The starting design is an 86-residue minibinder that lays two helices and an N-terminal loop against its target, protein/nucleic acid deglycase 3.

Target sequence: MTKVAVMIAPGCEEIEALTPVDVFRRLGIETTMVGLDDRQVMGAHQITLTCDTSLAEVGEGLLGFDCVVFPGGSGGAKALRDDDRLMQLMQRRQQAGEWNAAMCAAPIAFARYGLLDGHDYTCFPGIEQTTTQVAPSGRFHEDITVVDEKGKLITSRGPATALAFAYCIADALGVDAAEVRRQMLYPYLLENNH

Starting binder: GKKYVFGYNLDELTPEERALVESTGKKIDALWDAAWAVADYGFEYADENFAGADTFDELVARFEALQKEYFDSFNAELAAIREANQ

The two are predicted to dock like this:
Amino acid sequence: MTKVAVMIAPGCEEIEALTPVDVFRRLGIETTMVGLDDRQVMGAHQITLTCDTSLAEVGEGLLGFDCVVFPGGSGGAKALRDDDRLMQLMQRRQQAGEWNAAMCAAPIAFARYGLLDGHDYTCFPGIEQTTTQVAPSGRFHEDITVVDEKGKLITSRGPATALAFAYCIADALGVDAAEVRRQMLYPYLLENNH
Amino acid sequence: GKKYVFGYNLDELTPEERALVESTGKKIDALWDAAWAVADYGFEYADENFAGADTFDELVARFEALQKEYFDSFNAELAAIREANQ
């Protein structure tokens, strides 16, 4: 039914990679972890993730996902940015009107791909110096999450915003996250200043 | 290799423009590595770019300032190369 791919590259931020996977699977969204090269990927804090598949194996199948999600991490974001196979697929996704999401440092990949041009977004503090240089027509915001309906882009800022990011994606895909949000104690966390 | 560096198609650049784009890209990536060494592992990992910074706000401010410096210099130098070649 609803299908989401999460791109996992060496040096990815593990909270940002796994939080969307965890949330989406709780929601019944078919969620695939896609290794950029190897299925086994070491994240920025030395947690090894075993992905369901790889980009080479998925190939043009990436066009069939309702959303493709880029977690951050400096190394992870640079690896995603620099992969020309992924760039061409992601450009085709946007041209076809499909949702794409990135957080933290990962919007530099979308900037390089041309996906931010003329659209609203956010990123990790300081990253906008690079994204505004690369994509000067993009509009940077400091909101926790930013949704651009015309570009079908969803962005967020860092590890602490990963739950908000995941819930925002679910809402954009028409999946009601209200009960899962409550079960994960998200409103409780916000109300209690933890 | 890479055909694009921070929005420039290397195949469409003169050799001088390409050298500038590639060298700037390396400087930015190295600055990123230095900033994230601190952000991921702590201020004891600061290099000379971030020496003496001991708060997140200072890290971000220096990261922003150094990126701006590199991009302002790049943009001015690229414009000068293109002006000289007209």

Every structure and binding outcome here is a computer prediction, not a measurement.

On the binder's first helix, W32 and W36 rest on a largely hydrophobic patch around target F124 and I127. Binder D29 and D33 form salt bridges with target R81 and K78, while binder D40 and Y41 lie beside the target's H45 loop. The second helix follows the target from F124 to Q133. Each mutant is built on, and compared with, the best design so far: the incumbent.

## W36F

If you make W36F, predicted binding goes up, and this mutant becomes the incumbent. The smaller ring on the first helix keeps tryptophan's contacts with target S74, F124 and I127. Nearby, binder W32 gains a hydrogen bond to target T130 and the backbone of binder D40 gains one to target H45, though binder Y41 loses its bond to target Q46. Phenylalanine may let the helix settle more comfortably.

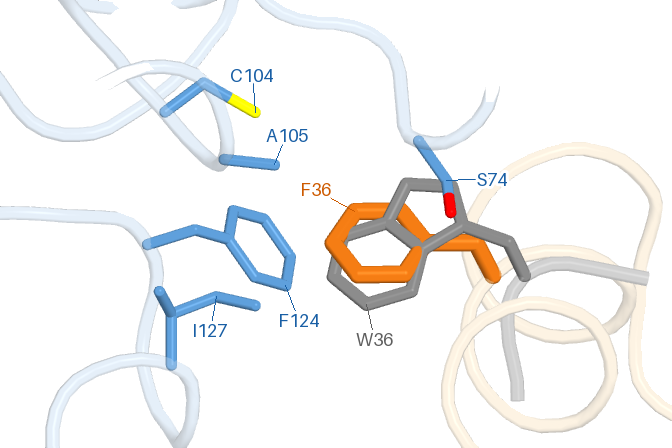
W36F, with the old side chain in gray, the new one in orange, and target S74, C104, A105, F124 and I127 in blue. Dashes in these pictures mark polar contacts in a single prediction; some don't hold up in repeat predictions, and the text doesn't count them.

## A39E+F71I

The predicted consequence of A39E+F71I for complex formation is a loss. On the first helix, E39 reaches target F124, which alanine only grazed. On the second, I71 keeps target Q133 but gives up Q129 and T130, and binder W32 loses its hydrogen bond. Either the charge beside an aromatic ring or the smaller side chain at 71 could be responsible.

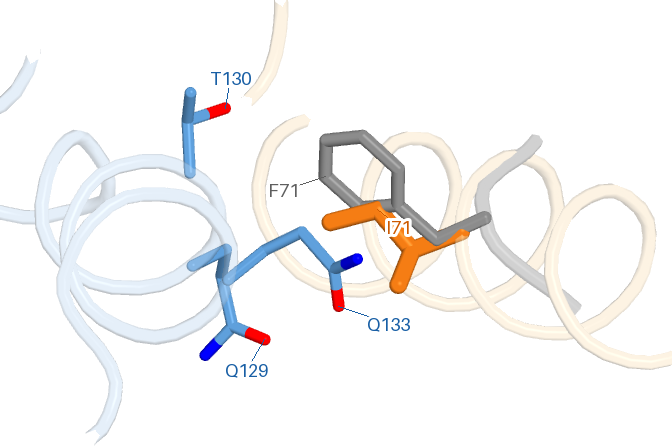
F71I beside target Q129, T130 and Q133.

## F63L

The F63L mutant is predicted to bind more weakly than the incumbent. F63, on the second helix, covers target G126 and I127. Leucine reaches only G126, and binder W32 again loses its hydrogen bond. Glycine leaves the backbone exposed, and a flat ring probably fits that surface better than a branched chain.

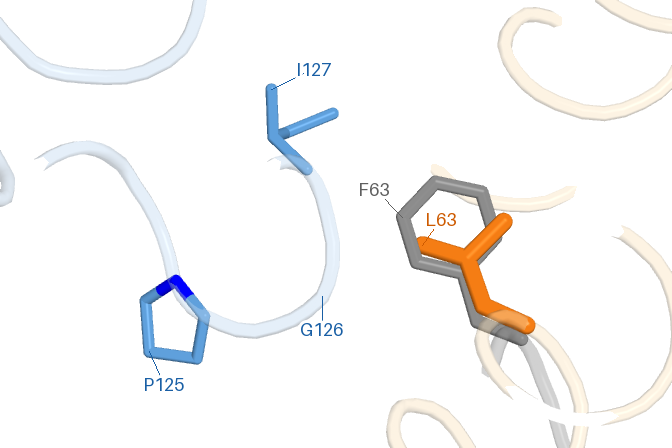
F63L with target P125, G126 and I127.

## N75T

Make N75T and modelled binding goes down. In the incumbent, this second-helix asparagine only brushes target Q133, and threonine has no lasting contact at all. The amide's longer reach may matter, but so faint a contact hardly explains the loss.

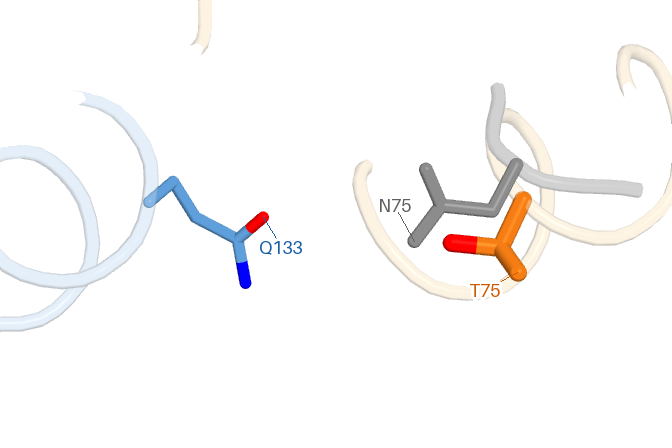
N75T near target Q133.

## D40A

For D40A, the computed result is a loss of binding. D40, on the first helix, leans against target H45 and hydrogen-bonds to it through the binder backbone. Alanine loses that bond and most of the contact, suggesting that the aspartate side chain helps hold the backbone in position. A salt bridge gained between binder K2 and target D82 does not compensate.

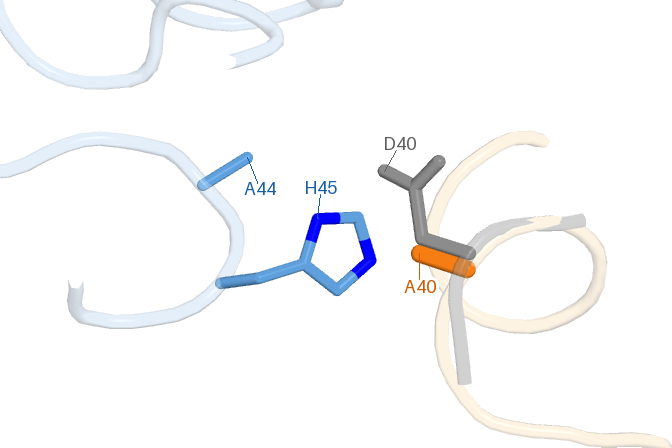
D40A beside target A44 and H45.

## F63M

With F63M, predicted binding is far weaker than the incumbent's. Methionine is hydrophobic but flexible, and it keeps no reliable hold on target G126 or I127. Taken with leucine, this suggests that the site needs the ring's shape as well as its hydrophobicity.

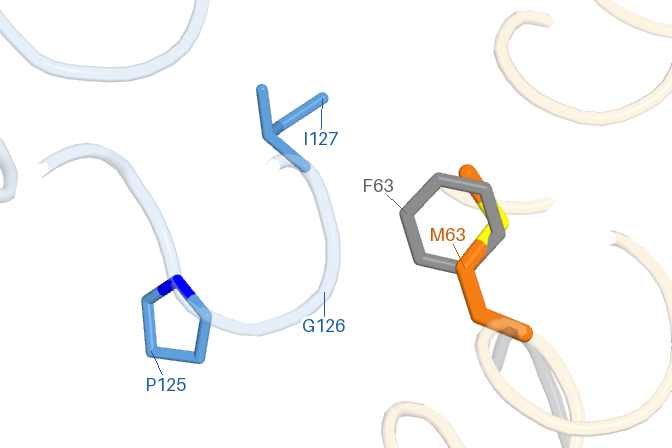
F63M with target P125, G126 and I127.

## E64L

If you make E64L, predicted binding stays put, so the edit is not kept. E64, on the second helix, touches target Q129 and sits near the similarly negative E128. Leucine removes that charge and contacts target G126, E128 and Q129. Binder K68 also picks up target Q129, while binder D29 slips off target K78, with no net benefit.

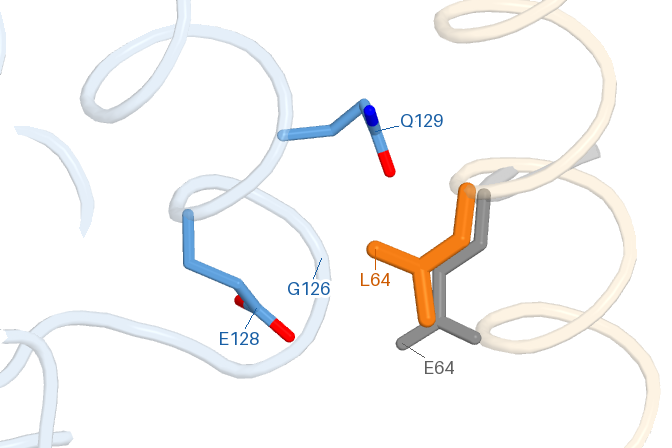
E64L among target G126, E128 and Q129.

## K2N

K2N makes no real difference to modelled complex formation, and the incumbent stands. The lysine, in the N-terminal loop, forms a salt bridge with target D84 at this stage, whereas asparagine finds no regular partner. Exposed salt bridges often contribute little because water competes for both charges, which may be the case here.

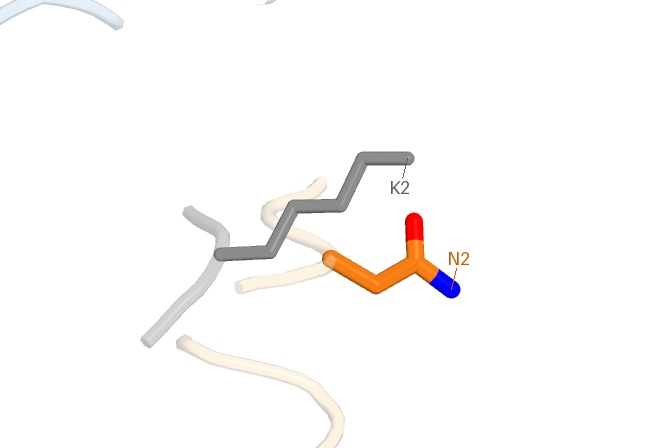
K2N, with the old binder laid onto the new pose and no target residue close enough to draw.

## F36R

The F36R mutant is expected to bind far more weakly than the incumbent. Phenylalanine nestles against target S74, F124 and I127, but with arginine the binder cannot be placed reliably, so its contacts are unknown. The likely problem is burying a long, charged side chain in a mostly nonpolar site.

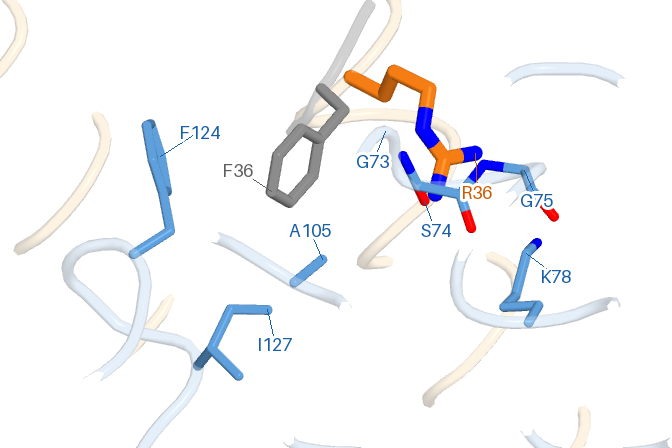
F36R laid onto the earlier design's pose, with target residues including S74, K78, A105, F124 and I127.

## W32I

Make W32I and predicted binding rises, giving a new incumbent that also carries W36F. The first-helix tryptophan touches target I108, I127 and T130 and hydrogen-bonds to T130. Isoleucine keeps only I127, but binder F36, one turn along, now reaches target C104 and A105. Trimming position 32 plausibly lets that ring sit deeper. The result also cautions against blaming earlier losses on the W32 hydrogen bond alone.

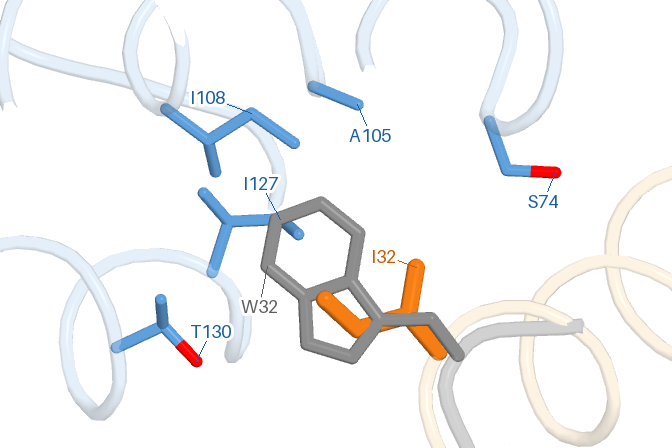
W32I with target S74, A105, I108, I127 and T130.

## Y4I+A39V

The computed effect of Y4I+A39V on binding is essentially nil, and the pair is set aside. Loop position 4 keeps its hydrogen bond to target R112, which uses the binder backbone and so does not require tyrosine. V39 makes fuller contact with target F124 than alanine does, without an evident payoff.

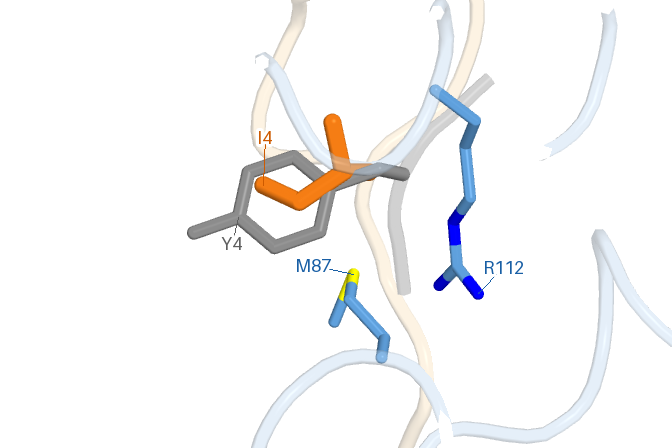
Y4I near target M87 and R112.

## F36I

With F36I, modelled binding is far weaker than the incumbent's. Isoleucine retains target S74 but loses C104, A105, F124 and I127, and a new hydrogen bond from binder D33 to target S74 does not rescue it. The residue that suits position 32 appears too short to fill the space occupied by this ring.

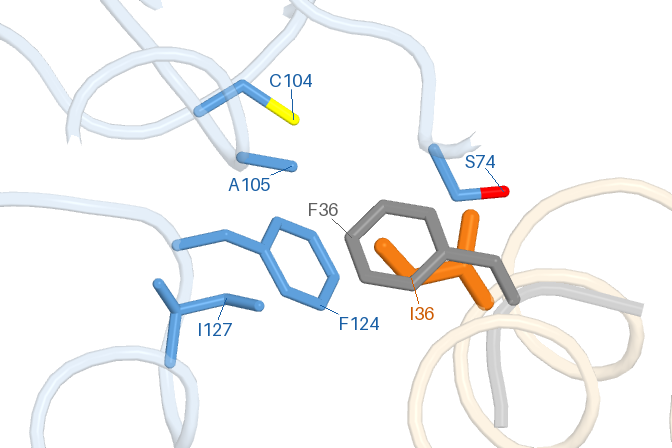
F36I with target S74, C104, A105, F124 and I127.

## E64K

If you reverse a charge with E64K, predicted binding holds level, and E64 stays. Lysine turns the possible repulsion from target E128 into a salt bridge, keeps Q129 and adds G126. That looks attractive, but the pair may be too exposed to water to count for much.

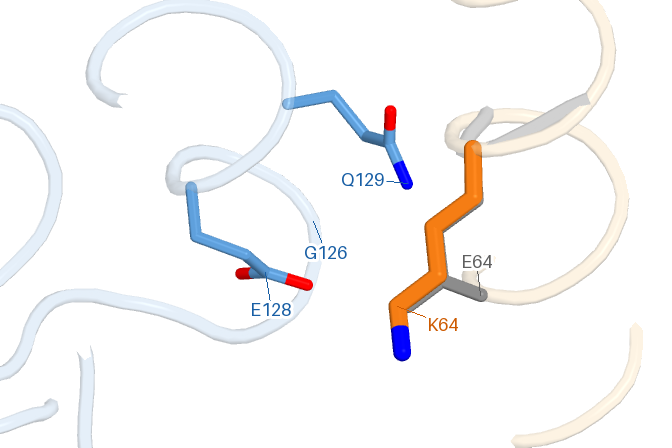
E64K among target G126, E128 and Q129.

## Q67N

Q67N brings a loss in predicted binding. From the second helix, Q67 hydrogen-bonds to the target backbone at G126 and T130, and to the T130 side chain. Asparagine still touches target Q129 but makes none of those bonds. It carries the same amide on a chain one carbon shorter, so reach is the likely issue.

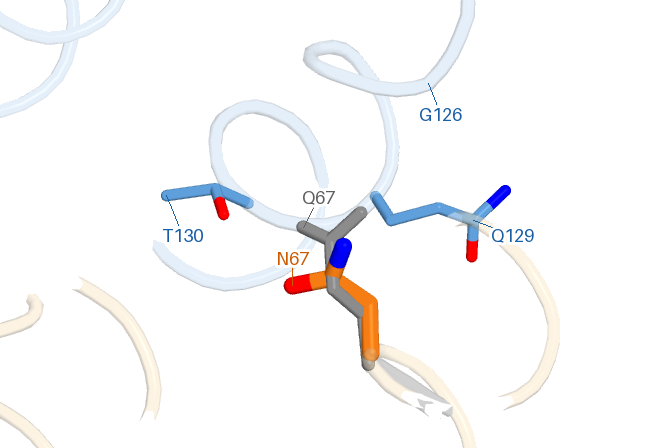
Q67N beside target G126, Q129 and T130.

## Y4I+F6L

The Y4I+F6L mutant is predicted to bind more strongly than the incumbent, and both loop edits carry forward. I4 keeps the backbone hydrogen bond to target R112 and now also rests against that residue, while L6 has less contact with target V134 than phenylalanine had. The loop may sit better with smaller side chains. Y4I gave no gain alongside A39V, but neither loop edit is tested alone, so the credit belongs to the pair.

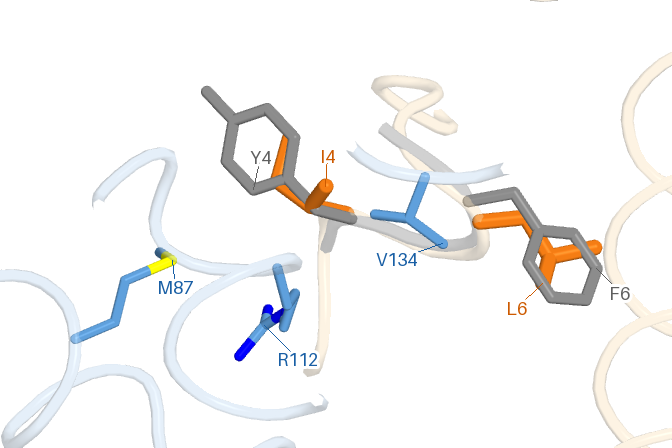
Y4I+F6L with target M87, R112 and V134.

## Y41V

Make Y41V and computed binding falls. The first-helix tyrosine lies against target H45 and hydrogen-bonds to the backbone of A44. Valine does neither, presumably for lack of length and a hydroxyl. Binder D40 also loses its backbone bond to target H45, and binder F56 its contact with target P125, although binder D33 gains a hydrogen bond to target S74.

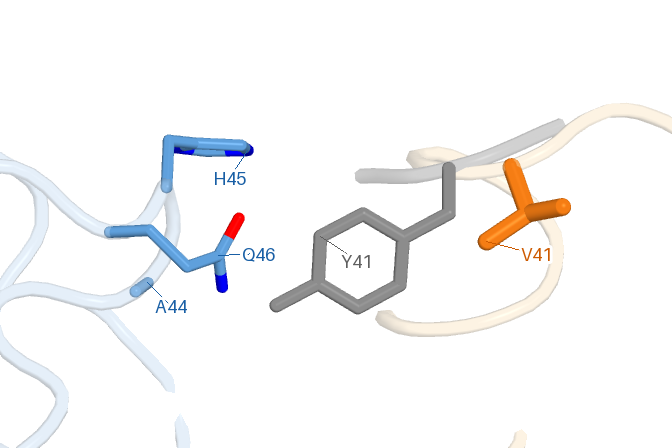
Y41V beside target A44, H45 and Q46.

## K2D

For K2D, the prediction is no appreciable change in binding, so lysine remains. In this incumbent, K2 touches target R112 and forms a salt bridge with D82, close to the positive R81. Aspartate merely skims R112. As with K2N, losing the salt bridge seems to cost little.

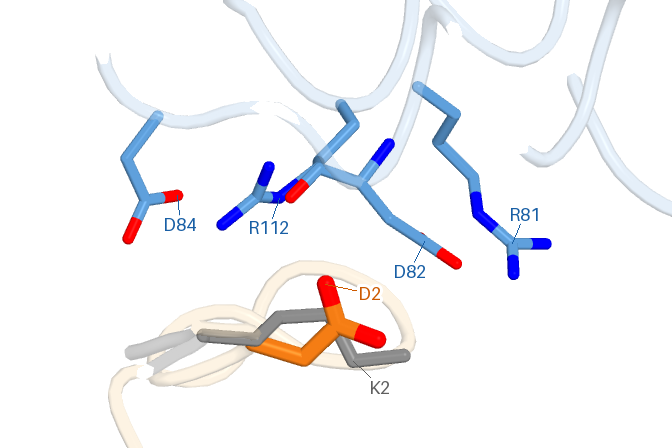
K2D near target R81, D82, D84 and R112.

## E64D

The E64D mutant's predicted binding is on par with the incumbent's, and the edit is not adopted. The shorter acid still touches target Q129 and remains near the negative E128, while binder A39 gains contact with target F124. Position 64 appears indifferent to the acidic, basic and hydrophobic residues tried.

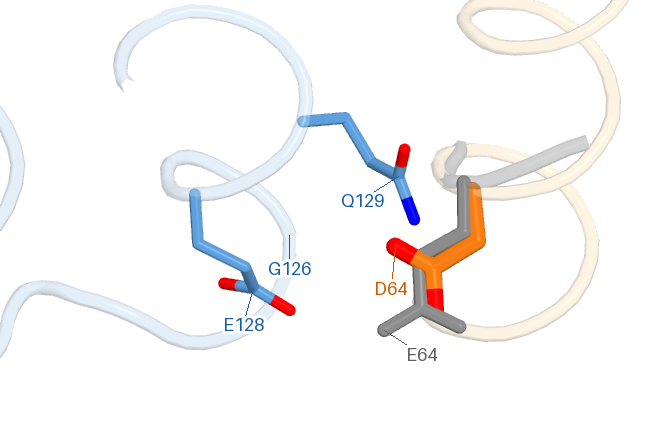
E64D among target G126, E128 and Q129.

## What this target wants

The best design overall is Y4I+F6L+W32I+W36F. It is predicted to bind far better than the start, with a confidently modelled interface.

Final binder: GKKIVLGYNLDELTPEERALVESTGKKIDALIDAAFAVADYGFEYADENFAGADTFDELVARFEALQKEYFDSFNAELAAIREANQ

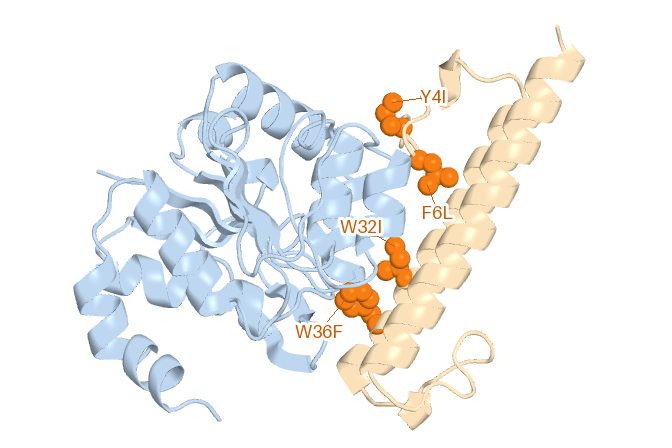
The whole final complex, with the target in pale blue, the binder in pale orange, and the side chains from Y4I+F6L+W32I+W36F as orange spheres.

The predictions favor an interface built around phenylalanines at binder positions 36 and 63. F36 fills the site formed by target S74, C104, A105, F124 and I127, where tryptophan does less well and isoleucine or arginine does far worse. Beside it, position 32 is better as a compact isoleucine than as tryptophan. F63 covers target G126 and I127, and neither leucine nor methionine can stand in for it.

Around that core, the predictions favor polar side chains with enough reach: binder Q67 for target G126 and T130, and binder D40 and Y41 for the target's H45 loop. Avoid shortening these. Binder N75 is also preferred to threonine, for unclear reasons, and A39E+F71I is a combination to avoid.

In the binder's N-terminal loop, I4 and L6 are favored together over the original aromatics. Binder positions 2 and 64 tolerate every edit tried, and making or breaking salt bridges there leaves predicted binding about the same.